# A minibinder interface on a Lasiodiplodia serine/threonine kinase

Target, a non-specific serine/threonine protein kinase from Lasiodiplodia, or possibly one domain of it: MVDSFINPEKMIGAIYLTYYDQGDLTGYVKKESRTPIANDVAWNIFSNICGALAYCHHGIRSPHDDANPPPTWSAIIHRDIKTDNIFLQSDPTAPGNIIAILGDFDWSTNHSLEQTIYRRPTDGSSYQSPADPRWLPPESPRYTMASDVWGLGAVVTCMCRLVASPEECQVSDGVPTNGKFGPALQRLVKRAVAWEPRERLSAWGLWRGIVEADEAGK

Starting minibinder, 87 residues: PTYRQVFTEVFYLLKSRLKEFLKKNPKVNAVVLVGLNPPANPDATPAPGDQDFDIEFIDLGKDPDLKRAFEQFEKDFNKELKEFLAQ

Here is the predicted structure of the unmutated complex.
Amino acid sequence: MVDSFINPEKMIGAIYLTYYDQGDLTGYVKKESRTPIANDVAWNIFSNICGALAYCHHGIRSPHDDANPPPTWSAIIHRDIKTDNIFLQSDPTAPGNIIAILGDFDWSTNHSLEQTIYRRPTDGSSYQSPADPRWLPPESPRYTMASDVWGLGAVVTCMCRLVASPEECQVSDGVPTNGKFGPALQRLVKRAVAWEPRERLSAWGLWRGIVEADEAGK
Amino acid sequence: PTYRQVFTEVFYLLKSRLKEFLKKNPKVNAVVLVGLNPPANPDATPAPGDQDFDIEFIDLGKDPDLKRAFEQFEKDFNKELKEFLAQ
């Protein structure tokens, strides 16, 4: 995968070359055929992407960090959270474990850029959201940090139900509690996909909840 | 073309070449950092060869064959860049 960042105003940029030996999450779900994704794999993917969102939103690198971002941190809103944009690699230090990486920031913005770049579509003709219409949060077309959290909850729901997108299931029903996935995962996912954005946990709060569930034996 | 436009063209040229490199070397993990030393007027038109890009090629993998391939890519790209800027 090639991903990149460019800032023409400061004339700086970066290009990332990353090998993901397990491809993206959409392909991984298809390979799992009739077998649900392993519980540990589901929790690892949830944790890894939640940590990526906590970094983007709050500038934190650990679930134990203070939720208050550095004073100069500008939140990055991904805006295109879906299984196609979650990339998977084998953990070389723990055989059988999967590491998930959030990618494809082509639609991402920060607060200042959103006001400048994405506000002109008030007439609807000069701006079209390139975000996947299958993965729209209830508050679309408005995107906030809470919209990314909904997207993560939708991803976990879809991968655990082995469906391609939210159109194929009721995301509000959460993860099945079926001996494979316990009620702790469902409770956290329900806090991510709440209809009202203000009722959702922050990515930090959700990440804390994942750690607490792990410490309790999930 | 302005300094900003030349920077943007060089960035996407580099991205295109890195995509080709990845096709031949699919297991590479790397970061390439790109900067142009800021000119006094970024909206001016540079003279040919008047830019000095700072491009840092950072191999994050542990495969020595990939490392050598990436170092060769760096050399080849810097040569191509020099020719591009001399036009």

The site centred on an exposed strand near the target's N terminus. The binder's first strand paired with it through backbone hydrogen bonds to target Met11, Gly13, Ile15 and Leu17, while the binder's first helix laid hydrophobic side chains over target Ile6, Met11 and Ile15.

Binding was never measured; all structures and outcomes here were computed predictions. Each candidate was made from the incumbent, the best design at that point, and compared with it.

## The binder's strands and the loop near target Tyr19

Predicted engagement of the target by the L33F and E56Q candidate intensified. In the first strand, Leu33 had only grazed target Gly13 and Ala14, whereas Phe33 rested against Ala14 and Ile76. In the second, Glu56 had lacked a stable partner, whereas Gln56 hydrogen-bonded to the backbone of target Ser74. Either added hydrophobic burial or the new bond could have been responsible, and both substitutions were carried forward.

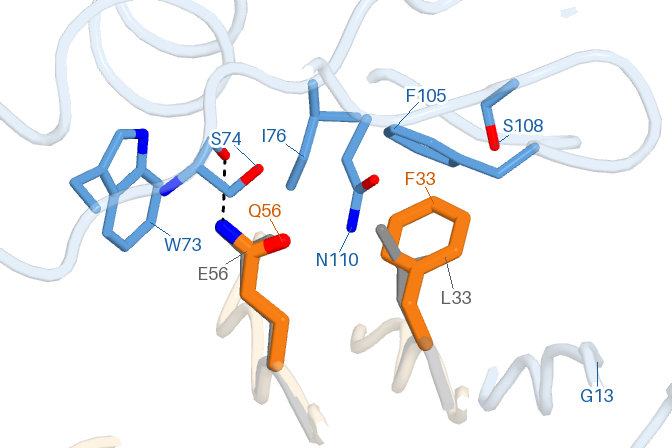
L33F and E56Q near target Trp73, Ser74 and Ile76, with old side chains gray, new ones orange and target residues blue. These views use one predicted model apiece and draw its polar contacts as dashes; only those that persist from model to model count as bonds in the text.

V28M was assessed next, and the computed verdict was neutral. Both side chains at this loop position lay against target Leu17, which also gained a contact with binder Leu22. Methionine apparently offered much the same nonpolar cover as valine, and the incumbent kept Val28.

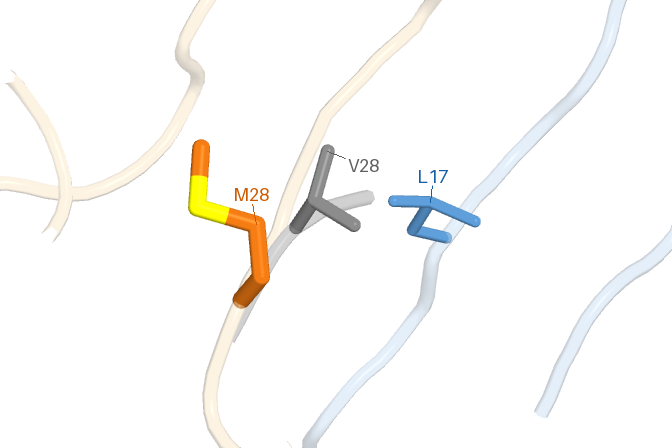
V28M beside target Leu17.

The modelled complex suggested that Y12F with V32A loosened binding relative to the incumbent. Helix position 12 still touched target Ile6, and strand position 32 kept its backbone bond to target Ile15, so the contacts did not explain the loss. Alanine's lower strand propensity or the missing tyrosine hydroxyl may have mattered. Neither substitution was kept.

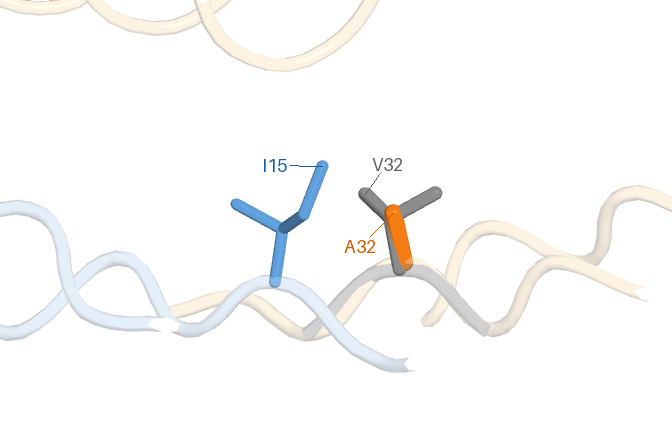
V32A opposite target Ile15.

Judged against the incumbent, P26I conferred diminished predicted binding. Proline and isoleucine alike only brushed target Tyr19 from this loop, but the binder shifted. Its Tyr12 reached target Tyr118, its Lys15 formed a salt bridge with target Asp106, and its Asn29 no longer lay against target Tyr19. Proline, which may have fixed the loop's shape, was retained.

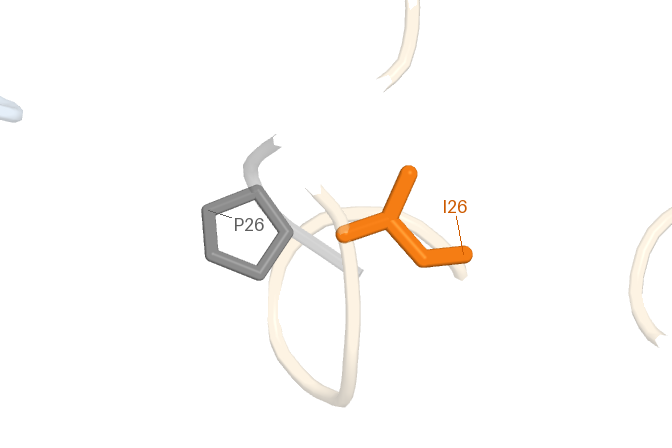
P26I, with no target residue close enough to draw.

## The surface around target Tyr55 and Ile76

Modelled engagement by the D59F candidate intensified greatly. Asp59, in the second strand, had scarcely met target Tyr55, whereas Phe59 formed a hydrogen bond to it through the binder's backbone. The side chain's role was therefore probably indirect: phenylalanine suits strands better than aspartate and may have positioned the main chain. This candidate became the incumbent.

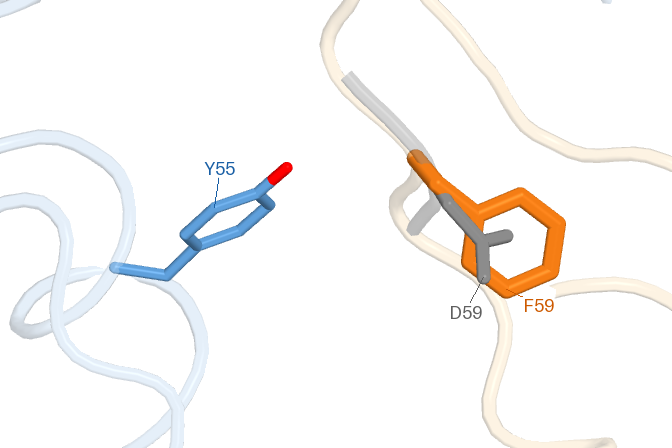
D59F beside target Tyr55.

For F33L with G35V, the predicted verdict was a large loss. In the first strand, Leu33 still met target Ala14 but not Ile76, while Val35 leaned on target Ile12, which glycine had hardly reached. Binder Asp54 also lost a hydrogen bond to target Ser112. Removing the ring or crowding position 35 could each have contributed, and the pair was discarded.

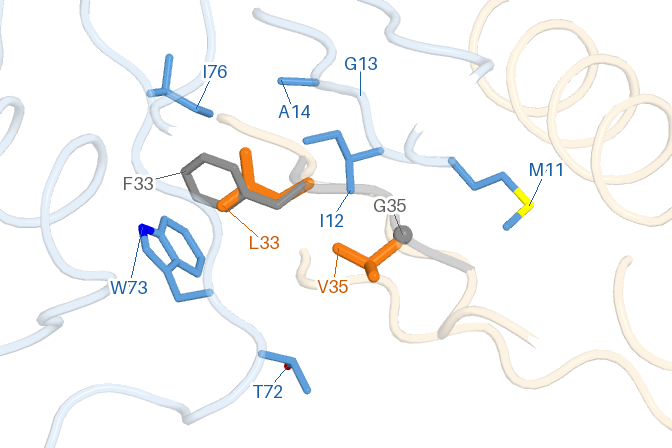
F33L and G35V with target Ile12, Ala14 and Ile76.

The model suggested that F59Y greatly loosened binding relative to the incumbent. The backbone hydrogen bond from position 59 to target Tyr55 gave way to a marginal contact. An aromatic ring was evidently insufficient, and the added hydroxyl may have disturbed the strand's placement. Phe59 stayed.

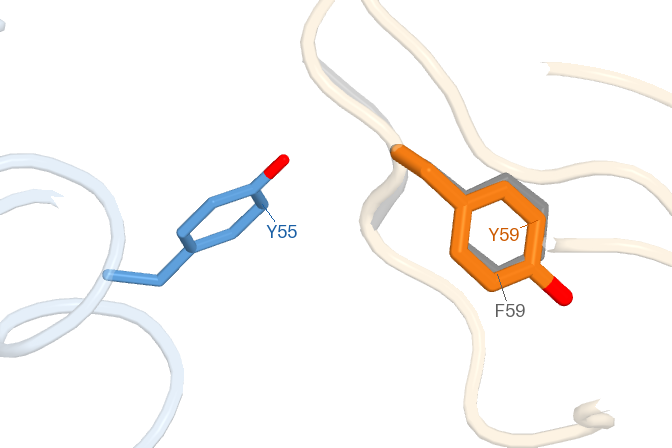
F59Y beside target Tyr55.

## The first helix and the peripheral loops

Compared with the incumbent, K27R conferred much weaker predicted binding. The loop arginine preserved lysine's contact with target Tyr19 and added a hydrogen bond to it. Elsewhere, however, binder Asp54 and Phe59 lost their bonds to target Ser112 and Tyr55, respectively. The local gain seemed to come at the expense of the wider fit, and Lys27 was kept.

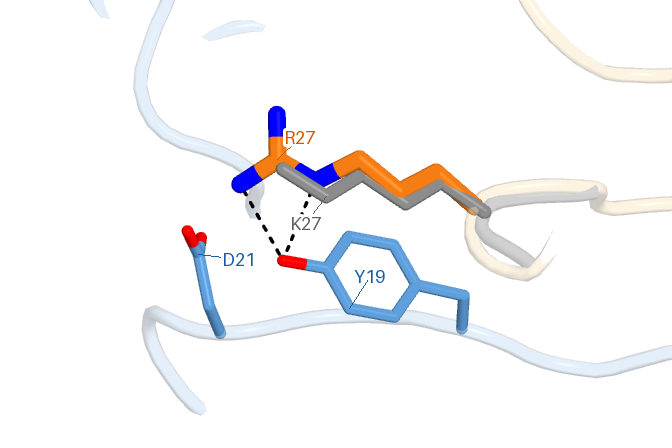
K27R near target Tyr19 and Asp21.

Predicted engagement by the R4I candidate waned sharply. From the first helix, Arg4 had hydrogen-bonded to the backbone of target Pro8 and Glu9 and lain against Glu9 and Met11. Ile4 touched target Pro8 and Met11, but its side chain could donate no hydrogen bonds, and the bond from binder Phe59 to target Tyr55 also disappeared. A long polar side chain probably suited this target loop better, and Arg4 remained.

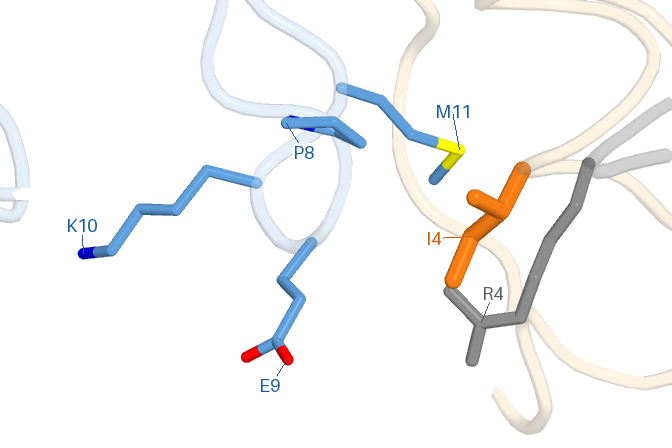
R4I beside target Pro8, Glu9, Lys10 and Met11.

P26A was evaluated, and the computed verdict was a large loss. Like proline, alanine only skimmed target Tyr19, but nearby binder Val28 lost contact with target Leu17. Since both a small and a bulky replacement had fared poorly, proline's backbone restraint looked more important than its size. The incumbent stood.

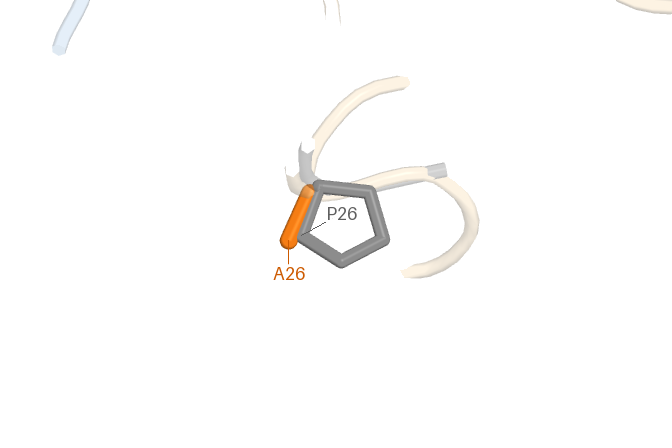
P26A, with no target residue within drawing range.

The modelled complex indicated that G61F loosened binding considerably. Loop residue Gly61 had made glancing contact with target Ile101, and phenylalanine found no lasting partner. Binder Asn29 separated from target Ile101, as did binder Val31 from target Phe105. The loop may have needed glycine's small size or flexibility, and the substitution was dropped.

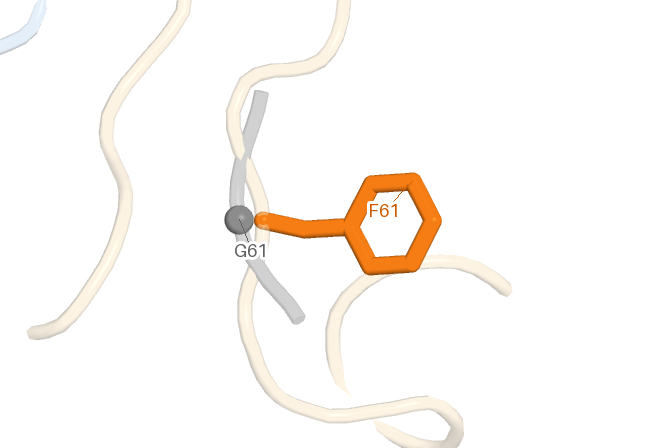
G61F, with no target residue near enough to show.

## Side chains on and beside the binder's sheet

Judged against the incumbent, I58E conferred greatly diminished predicted binding. Ile58, in the second strand, had nestled against target Tyr55, Trp73 and Ile76, and glutamate held none of these contacts. A carboxylate was probably too costly to bury in this largely nonpolar patch. A new salt bridge from binder Lys15 to target Asp106 did not compensate, and Ile58 was retained.

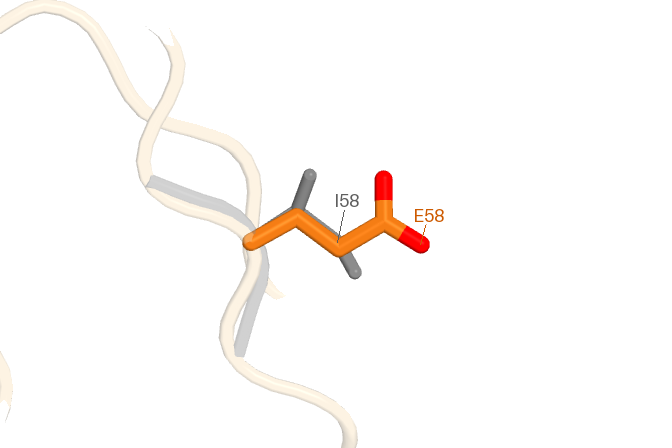
I58E, with no target residue close enough to include.

Computed engagement by the N29S and F57I candidate waned steeply, and the binder could not be placed reliably on the target. Loop residue Asn29 had bonded to the backbone of target Tyr19 and touched Tyr19 and Ile101, while strand residue Phe57 had just reached target Tyr55. Serine may have been too short to replace asparagine, but the new contacts were unknown and the two effects inseparable. Neither was adopted.

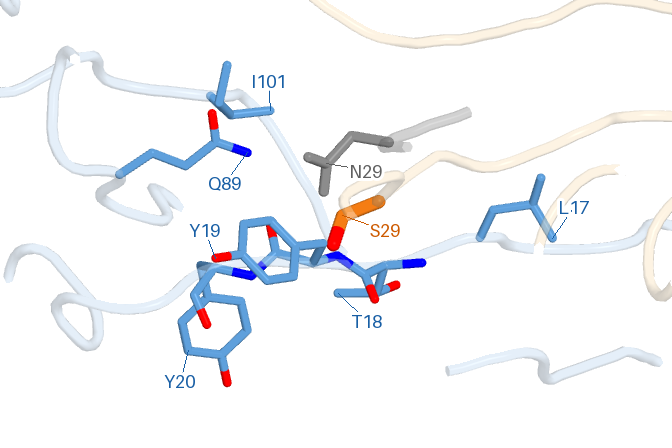
N29S, overlaid on the incumbent's pose, near target Tyr19 and Ile101.

For L22N with F33I, the predicted verdict was a large loss. In the first helix, Asn22 kept leucine's contact with target Leu17, added one with Val2 and bonded to the backbone of Met1. Binder Ile33, however, lost target Ile76 and only grazed Gly13 and Ala14. This again fitted a preference for phenylalanine at position 33, although a polar residue at 22 might also have been costly. The incumbent was unchanged.

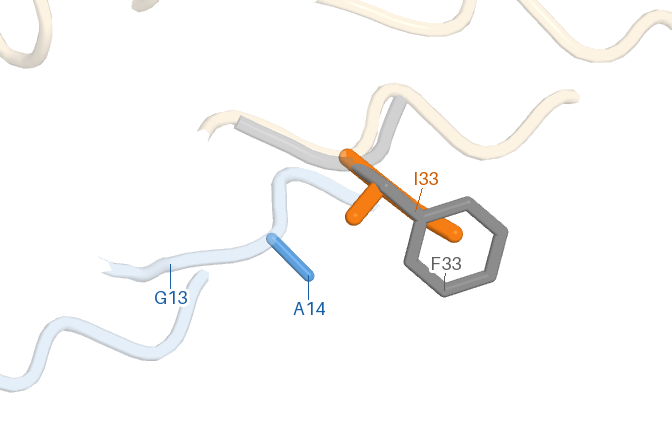
F33I near target Gly13 and Ala14.

## The loops flanking the second strand

The modelled complex suggested that P46E tightened binding relative to the incumbent. Neither residue at this loop position contacted the target consistently, so direct contacts gave no explanation. Elsewhere, binder Phe11 and Phe33 gained target Phe5, and binder Tyr3 gained target Met11, although binder Arg4 lost its hydrogen bonds to target Pro8 and Glu9. Releasing the proline may have let the aromatic residues settle more closely. P46E was carried forward.

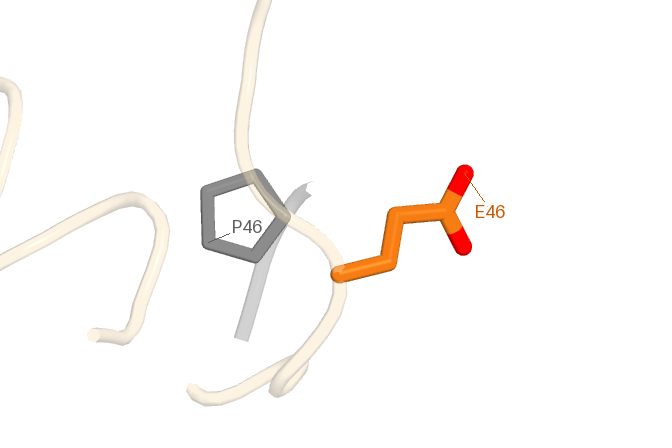
P46E, with no target residue near enough to draw.

Against this new incumbent, L60Y conferred much weaker predicted binding. Loop residue Leu60 had rested on target Phe105, whereas tyrosine found no stable contact. Binder Val31 also lost target Phe105, and binder Phe33 lost target Phe5 and Thr109. The larger, more polar ring presumably did not fit where leucine had, and it was rejected.

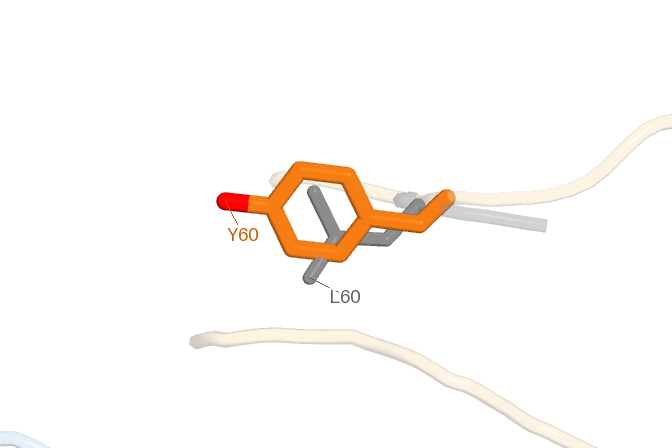
L60Y, with no target residue close enough to appear.

## The whole interface

The best design carried L33F, P46E, E56Q and D59F. It was predicted to bind far better than the starting design, and its interface was modelled with confidence.

Final sequence: PTYRQVFTEVFYLLKSRLKEFLKKNPKVNAVVFVGLNPPANPDATEAPGDQDFDIQFIFLGKDPDLKRAFEQFEKDFNKELKEFLAQ

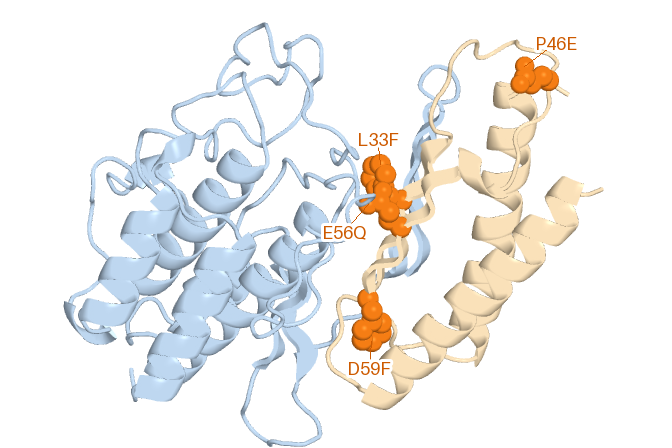
The final complex, with the target pale blue, the binder pale orange and the substituted side chains as orange spheres.

The predictions favoured a binder that paired its first strand with the target's exposed strand and flanked it with hydrophobic side chains. Binder Tyr3, Phe7, Phe11, Leu14 and Leu18 covered the patch around target Ile6, Met11 and Ile15, though none was varied. On the binder's sheet and adjoining loop, the preferred residues were Ile58 against target Tyr55, Trp73 and Ile76, Leu60 against target Phe105, and aromatic Phe33 spanning target Ala14 and Ile76. The binder's amide residues Asn29 and Gln56 bonded to the target backbone, but like Phe33 they were only tested in paired substitutions.

Other preferences in the binder appeared indirect. Phenylalanine was favoured over aspartate and tyrosine at 59, even though Phe57 supplied the backbone bond to target Tyr55 in the final model. The predictions also favoured Glu46 and the retention of Pro26, Gly61, Arg4 and Lys27, while position 28 accepted valine or methionine. They disfavoured negative charge at 58, tyrosine at 59 or 60, bulk at 61, and a local hydrogen bond gained while contacts elsewhere were lost.